# Editing a nanobody against a carboxyltransferase domain-containing protein

The surface this nanobody covers consists mostly of loops, with a few strand residues, and mixes aromatic rings and prolines with arginines and small polar side chains. It belongs to a carboxyltransferase domain-containing protein from Actinomycetes, and the sequence shown may be just one domain of it.

Target sequence: MGEEAVLLELGSLDDVLLVHRALAAARPDGLVDLVPAARTVLAVTDARGPALAAVGAWLHTTAERVLRPDGGDAIASAAGASDRPEVVIPVRYDGADLLETAALLGMDADGLVARHTGCVWTVAFSGFAPGFAYLVGGAAWPLEVPRLSVPRTAVPAGAVALAGAFGGVYPRSSPGGWRIIGRTDTVLWDTAADPPARLVPGDRVRFVRVTA

Starting nanobody: QVQLVESGGGLVQPGGSLRLSCAASGFSIDSEDVYAIGWFRQAPGQGLEAVAAIVGIGGSLYYADSVKGRFTISRDNSKNTLYLQMNSLRAEDTAVYYCAADLPNSPYEGLPFPYWGQGTLVTVSS

Predicted starting complex, target first:
Amino acid sequence: MGEEAVLLELGSLDDVLLVHRALAAARPDGLVDLVPAARTVLAVTDARGPALAAVGAWLHTTAERVLRPDGGDAIASAAGASDRPEVVIPVRYDGADLLETAALLGMDADGLVARHTGCVWTVAFSGFAPGFAYLVGGAAWPLEVPRLSVPRTAVPAGAVALAGAFGGVYPRSSPGGWRIIGRTDTVLWDTAADPPARLVPGDRVRFVRVTA
Amino acid sequence: QVQLVESGGGLVQPGGSLRLSCAASGFSIDSEDVYAIGWFRQAPGQGLEAVAAIVGIGGSLYYADSVKGRFTISRDNSKNTLYLQMNSLRAEDTAVYYCAADLPNSPYEGLPFPYWGQGTLVTVSS
């Protein structure tokens, strides 16, 4: 296969989100893969793709452009996030951690649900498991949710959860210490779909309360 | 300073085996010092996938369904090293494999697995 890669390390998740969005919008033909993570972006090339030196220059130039003081805001507000329809996820708010999480935040369960459903979430990046998307609410979600002190070995599929400034939905059973506030039957990973992930970076997401 | 350094990647034929190593520094990989530690992978055209992890104080083991029965996660506390034994490899296992850690009282609370290695490429191909 002869694959080669360049890893760009960044100072924060916010930086990763901004830089990855700009890279994806200008992805060169033949690049094998472009992979964000918590502090990094990995670009993979091969003999048929762009040369490794060119990939490296593209990563660094894009990061420098995006991370100067005014560049990131323009890209986040103007870049392709508005092209895809808002994804609506129905949630039964019966999560095991709902009451405790609300109490930690100084509110009751209905208050937390109102905040969660009242926020338009943006997919920051994918990772952790196929179909898992890290959701950020920005200024509309100023809350910080501490993780469980002891993580669960297996969080159930469809679990709707919070941790730190993030929201998310577990598409499959996986380990995790996020606080589970509800559940959904929404399918987040479908190998027959293109793309297989229901949620991709830049998507807008809204949660709606359901009783069934 | 927390560091994770992967090694052991390479080219292997289908049905073959590899063992990945992740040398940790700046913390002990003992379960009491680790909220979770594990292996992630990124295949071409796919999102990051959690492959295997050692979770919580009790050291419960997580495996993705796609690797159960074929991959084994383990650690050697005396060498401060995490391992992934990969057997019966398939073309679909081709990916960059990352070692990642989530530590108690991380200043990055809420951000899952804030500490990552640089990755090691595994290619499964005839």

Every structure and binding effect described here is computed rather than measured. Residues are numbered sequentially along each chain, not by an antibody scheme. Each mutant is made from the baseline, the best binder so far, and compared with it.

## Lysine in place of Pro104

How does predicted affinity change with lysine in place of Pro104 in CDR3?

Prediction: It rises. Proline has no steady target contact, whereas lysine brushes the target's Ser149, and the binder shifts position. So light a touch hardly explains the gain; freeing the loop from proline's constraint may contribute. Lys104 joins the baseline.

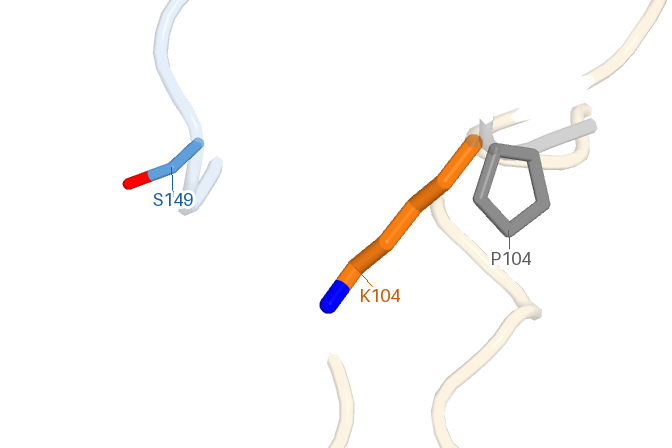
Lysine in place of Pro104 near target Ser149, with the old side chain gray, the new one orange and the target blue. Only one of the repeated predictions is pictured each time, with dashes for its possible hydrogen bonds; some don't hold up in repeat predictions, and the text doesn't count them.

## Arginine in place of Tyr35

Does arginine in place of Tyr35 in CDR1 give better affinity than the baseline has?

Prediction: No, far poorer modelled affinity. Tyr35 rests against the target's Arg147, Pro151 and Gly177 and hydrogen-bonds to the backbone of its Leu148. The mutant cannot be placed reliably. Losing the ring and hydroxyl is a likely cause, perhaps compounded by positive charge near Arg147.

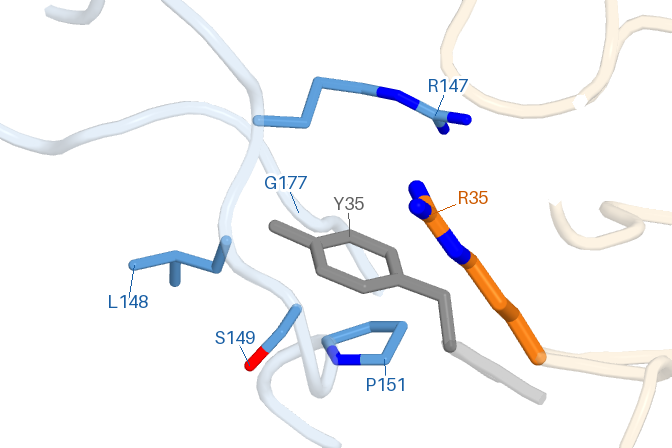
Arginine in place of Tyr35, with target Arg147, Leu148, Pro151 and Gly177.

## Glutamine in place of Tyr35

Is binding lower or higher with glutamine in place of Tyr35?

Prediction: Much lower, and the binding arrangement becomes uncertain. Glutamine is neutral and can form hydrogen bonds, but probably cannot replace the broad face that tyrosine offers the target's Arg147 and Pro151.

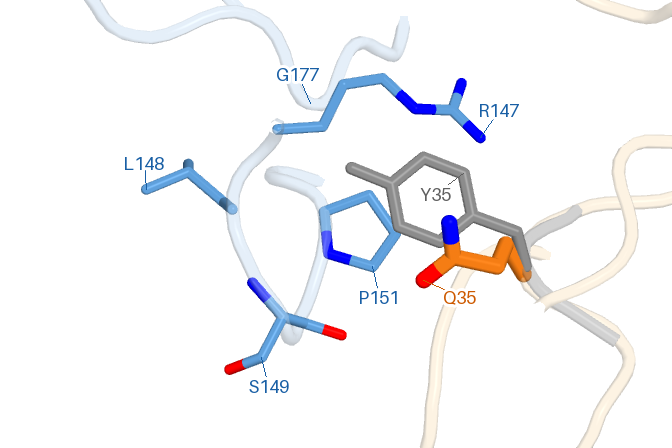
Glutamine in place of Tyr35, overlaid on the earlier pose beside target Arg147, Leu148 and Pro151.

## Glutamine in place of Val55

What happens to predicted affinity with glutamine in place of Val55 in CDR2?

Prediction: It falls sharply. Valine nestles against the target's Pro151, Thr153 and Pro175, while the mutant finds no dependable fit. This proline-rich patch seems to suit a compact, nonpolar side chain better than a long, polar one.

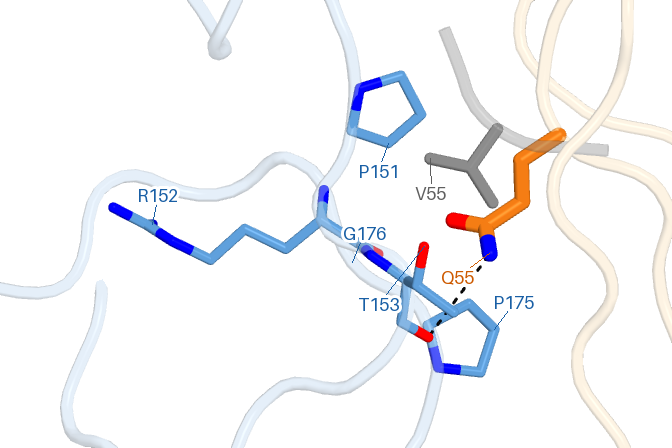
Glutamine in place of Val55, with target Pro151, Thr153 and Pro175.

## Leucine in place of Tyr35

Does leucine in place of Tyr35 improve on the baseline's affinity?

Prediction: No, expected affinity is far poorer, and the binder's placement is unresolved. Leucine has neither a flat ring to lay against the target's Arg147 nor a hydroxyl for its Leu148 backbone. Hydrophobicity alone appears insufficient here.

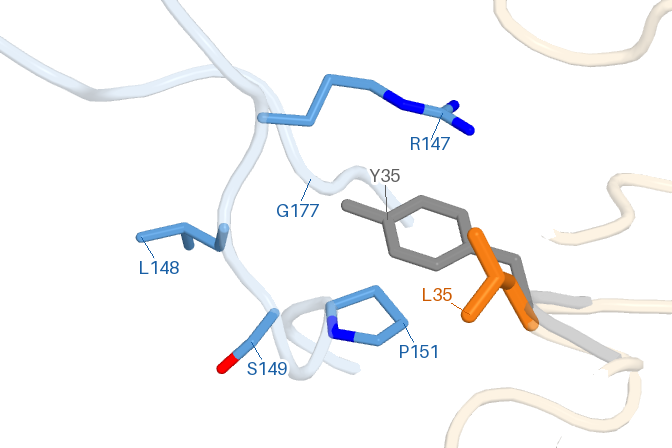
Leucine in place of Tyr35, overlaid on the earlier pose beside target Arg147, Leu148 and Pro151.

## Isoleucine in place of Leu111

Is binding lower or higher with isoleucine in place of Leu111 in CDR3?

Prediction: Higher. Leucine contacts the target's Ala38, Phe125, Tyr134 and Phe166; isoleucine keeps Tyr134 and trades the others for Ala53, Ala54 and Ala57. Branching closer to the backbone may fit this nonpolar surface better, even though binder Ser60 loses its hydrogen bond to target Thr153. Ile111 is carried forward.

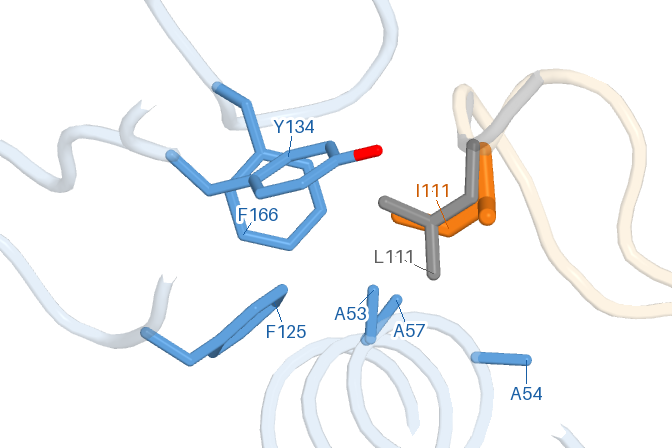
Isoleucine in place of Leu111, with the old binder overlaid on the new pose near target Ala53, Ala54, Ala57 and Tyr134.

## Alanine in place of Glu109

How does predicted affinity respond to alanine in place of Glu109 in CDR3?

Prediction: It holds about steady. Glutamate only grazes the target's Ala57, Gly164 and Phe166, and alanine is similarly loose against Thr61, Ala163, Gly164 and Phe166. Binder Tyr62 loses its packing with target Thr153 and Ala154 at no evident net cost. The acid seems to contribute little, and the baseline stays unchanged.

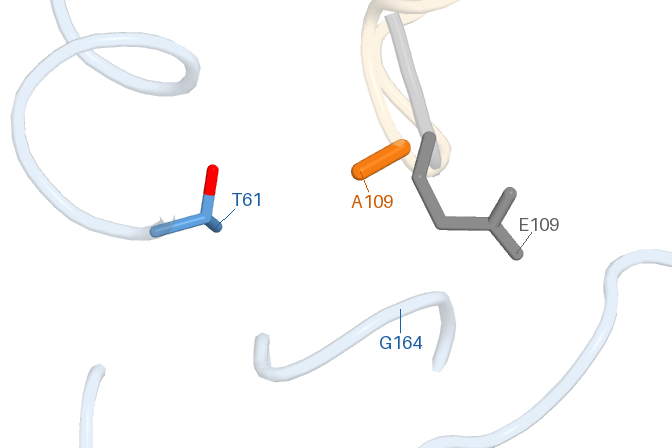
Alanine in place of Glu109, with target Thr61 and Gly164.

## Leucine in place of Pro114

Does leucine in place of Pro114 in CDR3 give better affinity than the baseline has?

Prediction: No, much poorer computed affinity. Proline lightly touches the target's Ala51 and Ala54; leucine keeps no consistent contact, and the binder moves. Such faint contacts do not explain the loss, suggesting that proline helps shape the loop.

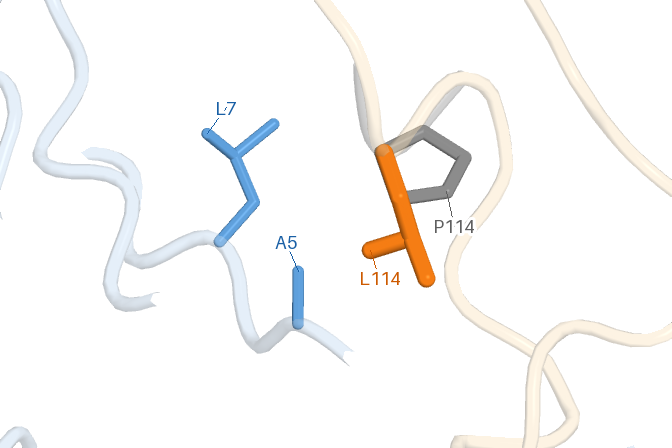
Leucine in place of Pro114, with the old binder overlaid on the new pose and target Ala5 and Leu7 drawn.

## Phenylalanine in place of Tyr35

Does binding end up lower or higher with phenylalanine in place of Tyr35?

Prediction: Lower. The ring still meets the target's Arg147, Pro151 and Gly177, but the hydrogen bond to its Leu148 backbone disappears. A new salt bridge from binder Glu49 to target Arg172 does not make up the difference. The loss is milder than with arginine, glutamine or leucine, suggesting that both ring and hydroxyl matter.

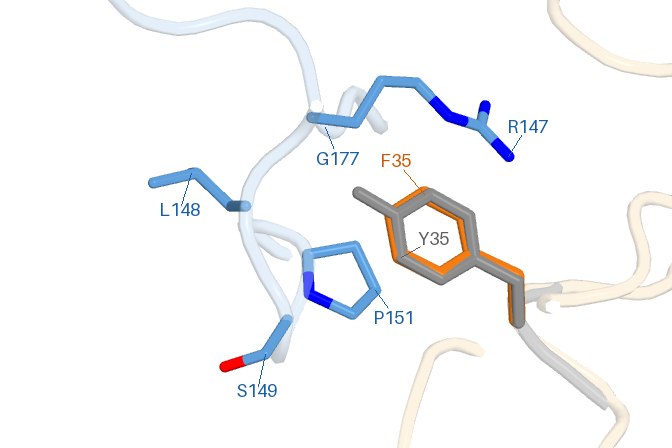
Phenylalanine in place of Tyr35, with the old binder overlaid on the new pose near target Arg147, Leu148 and Pro151.

## Tyrosine in place of Glu109, alanine in place of Pro114

How does predicted affinity change with tyrosine in place of Glu109 and alanine in place of Pro114?

Prediction: It falls. Like the residues they replace, both make only glancing contact: Tyr109 with the target's Thr61, Glu144 and Phe166, and Ala114 with its Pro50, Ala51 and Ala54. Binder Glu49 gains a salt bridge to target Arg172. These contacts do not explain the decline, and this mutant cannot separate the edits.

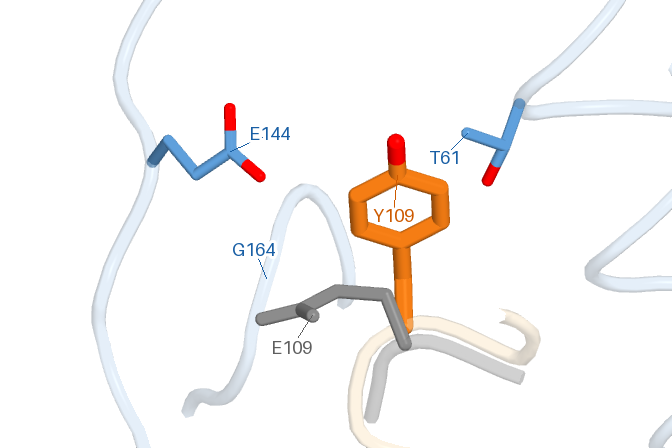
Tyrosine in place of Glu109, with target Thr61, Glu144 and Gly164.

## Proline in place of Val55

Does proline in place of Val55 improve on the baseline's affinity?

Prediction: No, modelled affinity is poorer. Valine lies against the target's Pro151 and Thr153 in this baseline, while proline retains only Pro151. Reduced packing or a constrained CDR2 backbone may outweigh the backbone hydrogen bond that binder Ser60 gains with target Thr153.

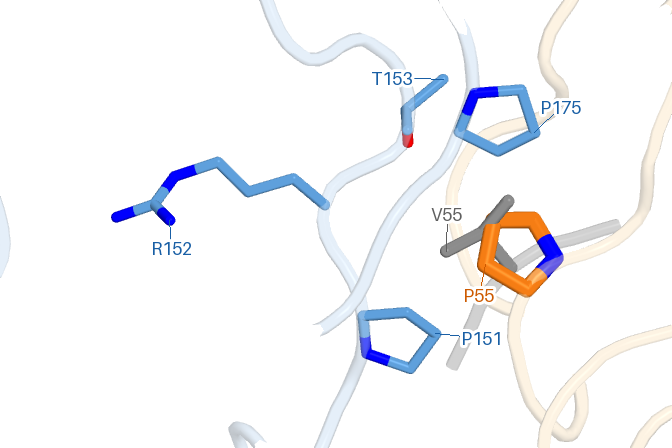
Proline in place of Val55, with target Pro151, Thr153 and Pro175.

## Aspartate in place of Tyr35, asparagine in place of Leu61

Is binding lower or higher with aspartate in place of Tyr35 and asparagine in place of Leu61?

Prediction: Far lower, with no trustworthy arrangement of the complex. Leu61, in CDR2, only skims the target's Thr153, whereas Tyr35 supplies packing and a hydrogen bond. The other Tyr35 mutants make its removal the likelier cause, though neither edit is tested alone.

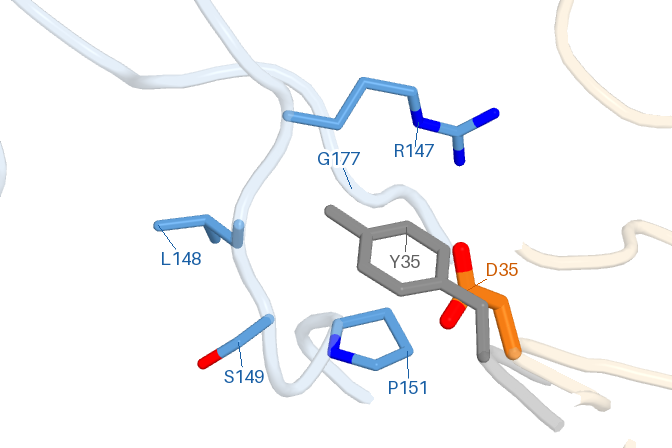
Aspartate in place of Tyr35, with target Arg147, Leu148 and Pro151.

## Alanine in place of Pro114

What does alanine in place of Pro114 do to predicted affinity on its own?

Prediction: Affinity falls. A light touch on the target's Ala54 remains, while that on Ala51 goes. As with leucine, losing proline's backbone constraint may matter more than the contacts. This edit could also account for the decline when it is paired with Tyr109.

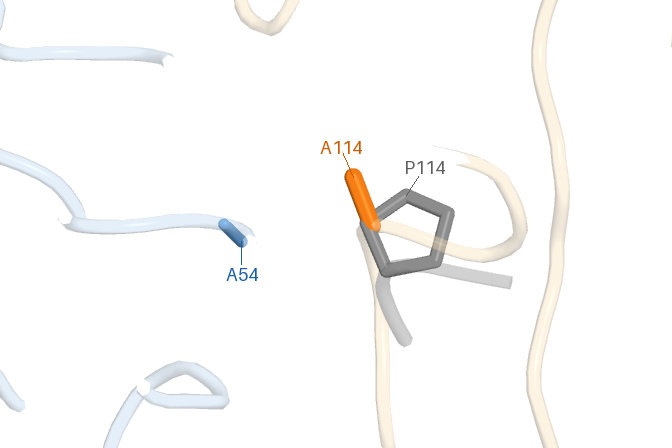
Alanine in place of Pro114, with target Ala54.

## Tryptophan in place of Ile111

Does tryptophan in place of Ile111 give better affinity than the baseline has?

Prediction: No, far poorer expected affinity. Tryptophan meets the target's Phe125 and Phe166 instead of Ala53, Ala54, Ala57 and Tyr134. The binder repositions, and its Tyr62 loses contact with target Ala154. The large ring system probably cannot fit where isoleucine sits.

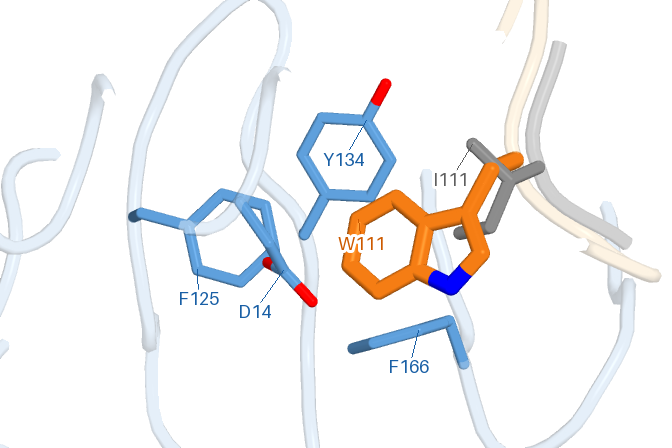
Tryptophan in place of Ile111, with the old binder overlaid on the new pose near target Phe125, Tyr134 and Phe166.

## Tyrosine in place of Asp102

Is binding lower or higher with tyrosine in place of Asp102 in CDR3?

Prediction: Much lower. Aspartate forms a salt bridge with the target's Arg147, and the mutant has no well-defined position on the target. Lost charge pairing, added bulk or both could be responsible.

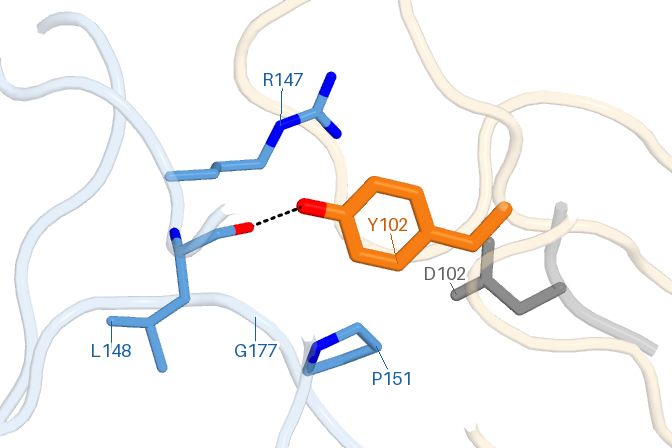
Tyrosine in place of Asp102, with target Arg147, Leu148 and Pro151.

## Tyrosine in place of Glu109, proline in place of Gly110

How does predicted affinity respond to tyrosine in place of Glu109 and proline in place of Gly110?

Prediction: It rises. Where glutamate makes only marginal contacts, Tyr109 lies against the target's Arg147 and hydrogen-bonds to its backbone. Pro110 preserves glycine's backbone hydrogen bond to target Trp178 and adds packing against Arg147, Ala163 and Phe166. Binder Pro112 also gains contact with Trp178.

Proline may both fill space and stiffen CDR3 so that tyrosine reaches Arg147, a contact absent from the earlier Tyr109 mutant. Neither edit is isolated, so the credit belongs to the pair, and both enter the baseline.

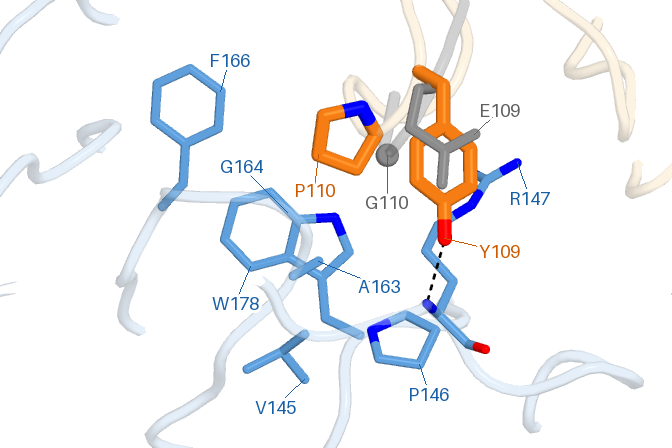
Tyrosine in place of Glu109 and proline in place of Gly110, with target Arg147, Ala163, Phe166 and Trp178.

## Asparagine in place of Tyr62, tyrosine in place of Asp102

Do asparagine in place of Tyr62 and tyrosine in place of Asp102 improve on the baseline's affinity?

Prediction: No, computed affinity is far poorer, and no reliable placement emerges. Tyr62, in CDR2, covers the target's Thr153, Ala154, Ser174 and Pro175 and hydrogen-bonds to its Ser173 backbone, while Asp102 pairs with target Arg147. Tyr102 alone is very damaging in the preceding baseline, so the separate effect of Asn62 is unknown.

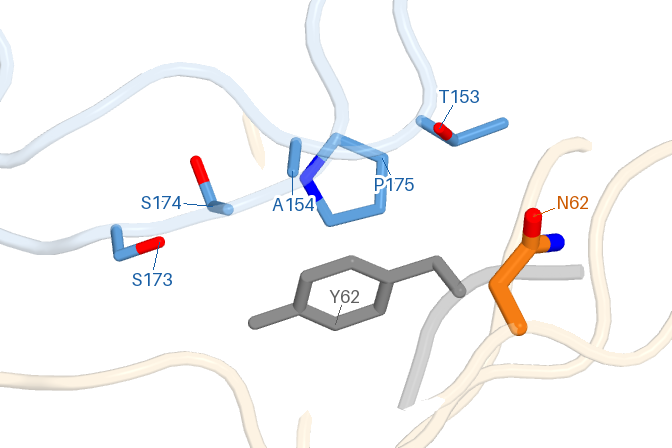
Asparagine in place of Tyr62, with target Thr153, Ala154, Ser173, Ser174 and Pro175.

## The resulting design and what this target wants

The best design overall carries Lys104, Tyr109, Pro110 and Ile111. Its predicted binding is far better than the starting nanobody's, and its interface is modelled with confidence.

Final sequence: QVQLVESGGGLVQPGGSLRLSCAASGFSIDSEDVYAIGWFRQAPGQGLEAVAAIVGIGGSLYYADSVKGRFTISRDNSKNTLYLQMNSLRAEDTAVYYCAADLKNSPYYPIPFPYWGQGTLVTVSS

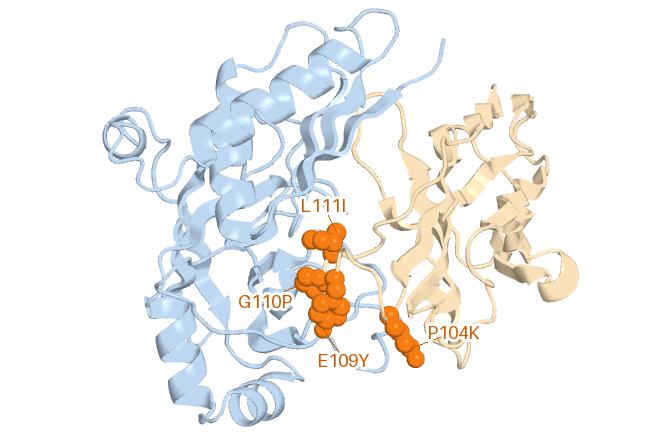
The whole final complex, with the target pale blue, the binder pale orange and the side chains that differ from the start as orange spheres.

The predictions favor a binder that surrounds the target's Arg147 with complementary chemistry: aspartate at 102 for the salt bridge, tyrosine at 35 for both ring and hydroxyl, and the pair Tyr109 and Pro110. They also favor compact, branched, nonpolar side chains, with valine at 55 against target Pro151 and isoleucine at 111 against target Tyr134. Binder Lys104 and Pro114 are preferred despite little direct contact, possibly through loop shape.

The binder's Phe40, Pro112 and Phe113 cover target Phe128, and its Tyr62 spans the target loops bearing Thr153 and Pro175, although no mutant isolates their contributions.

The predictions argue against replacing the binder's Tyr35, even with phenylalanine, and against glutamine or proline at 55, tyrosine at 102, tryptophan at 111, and leucine or alanine at 114.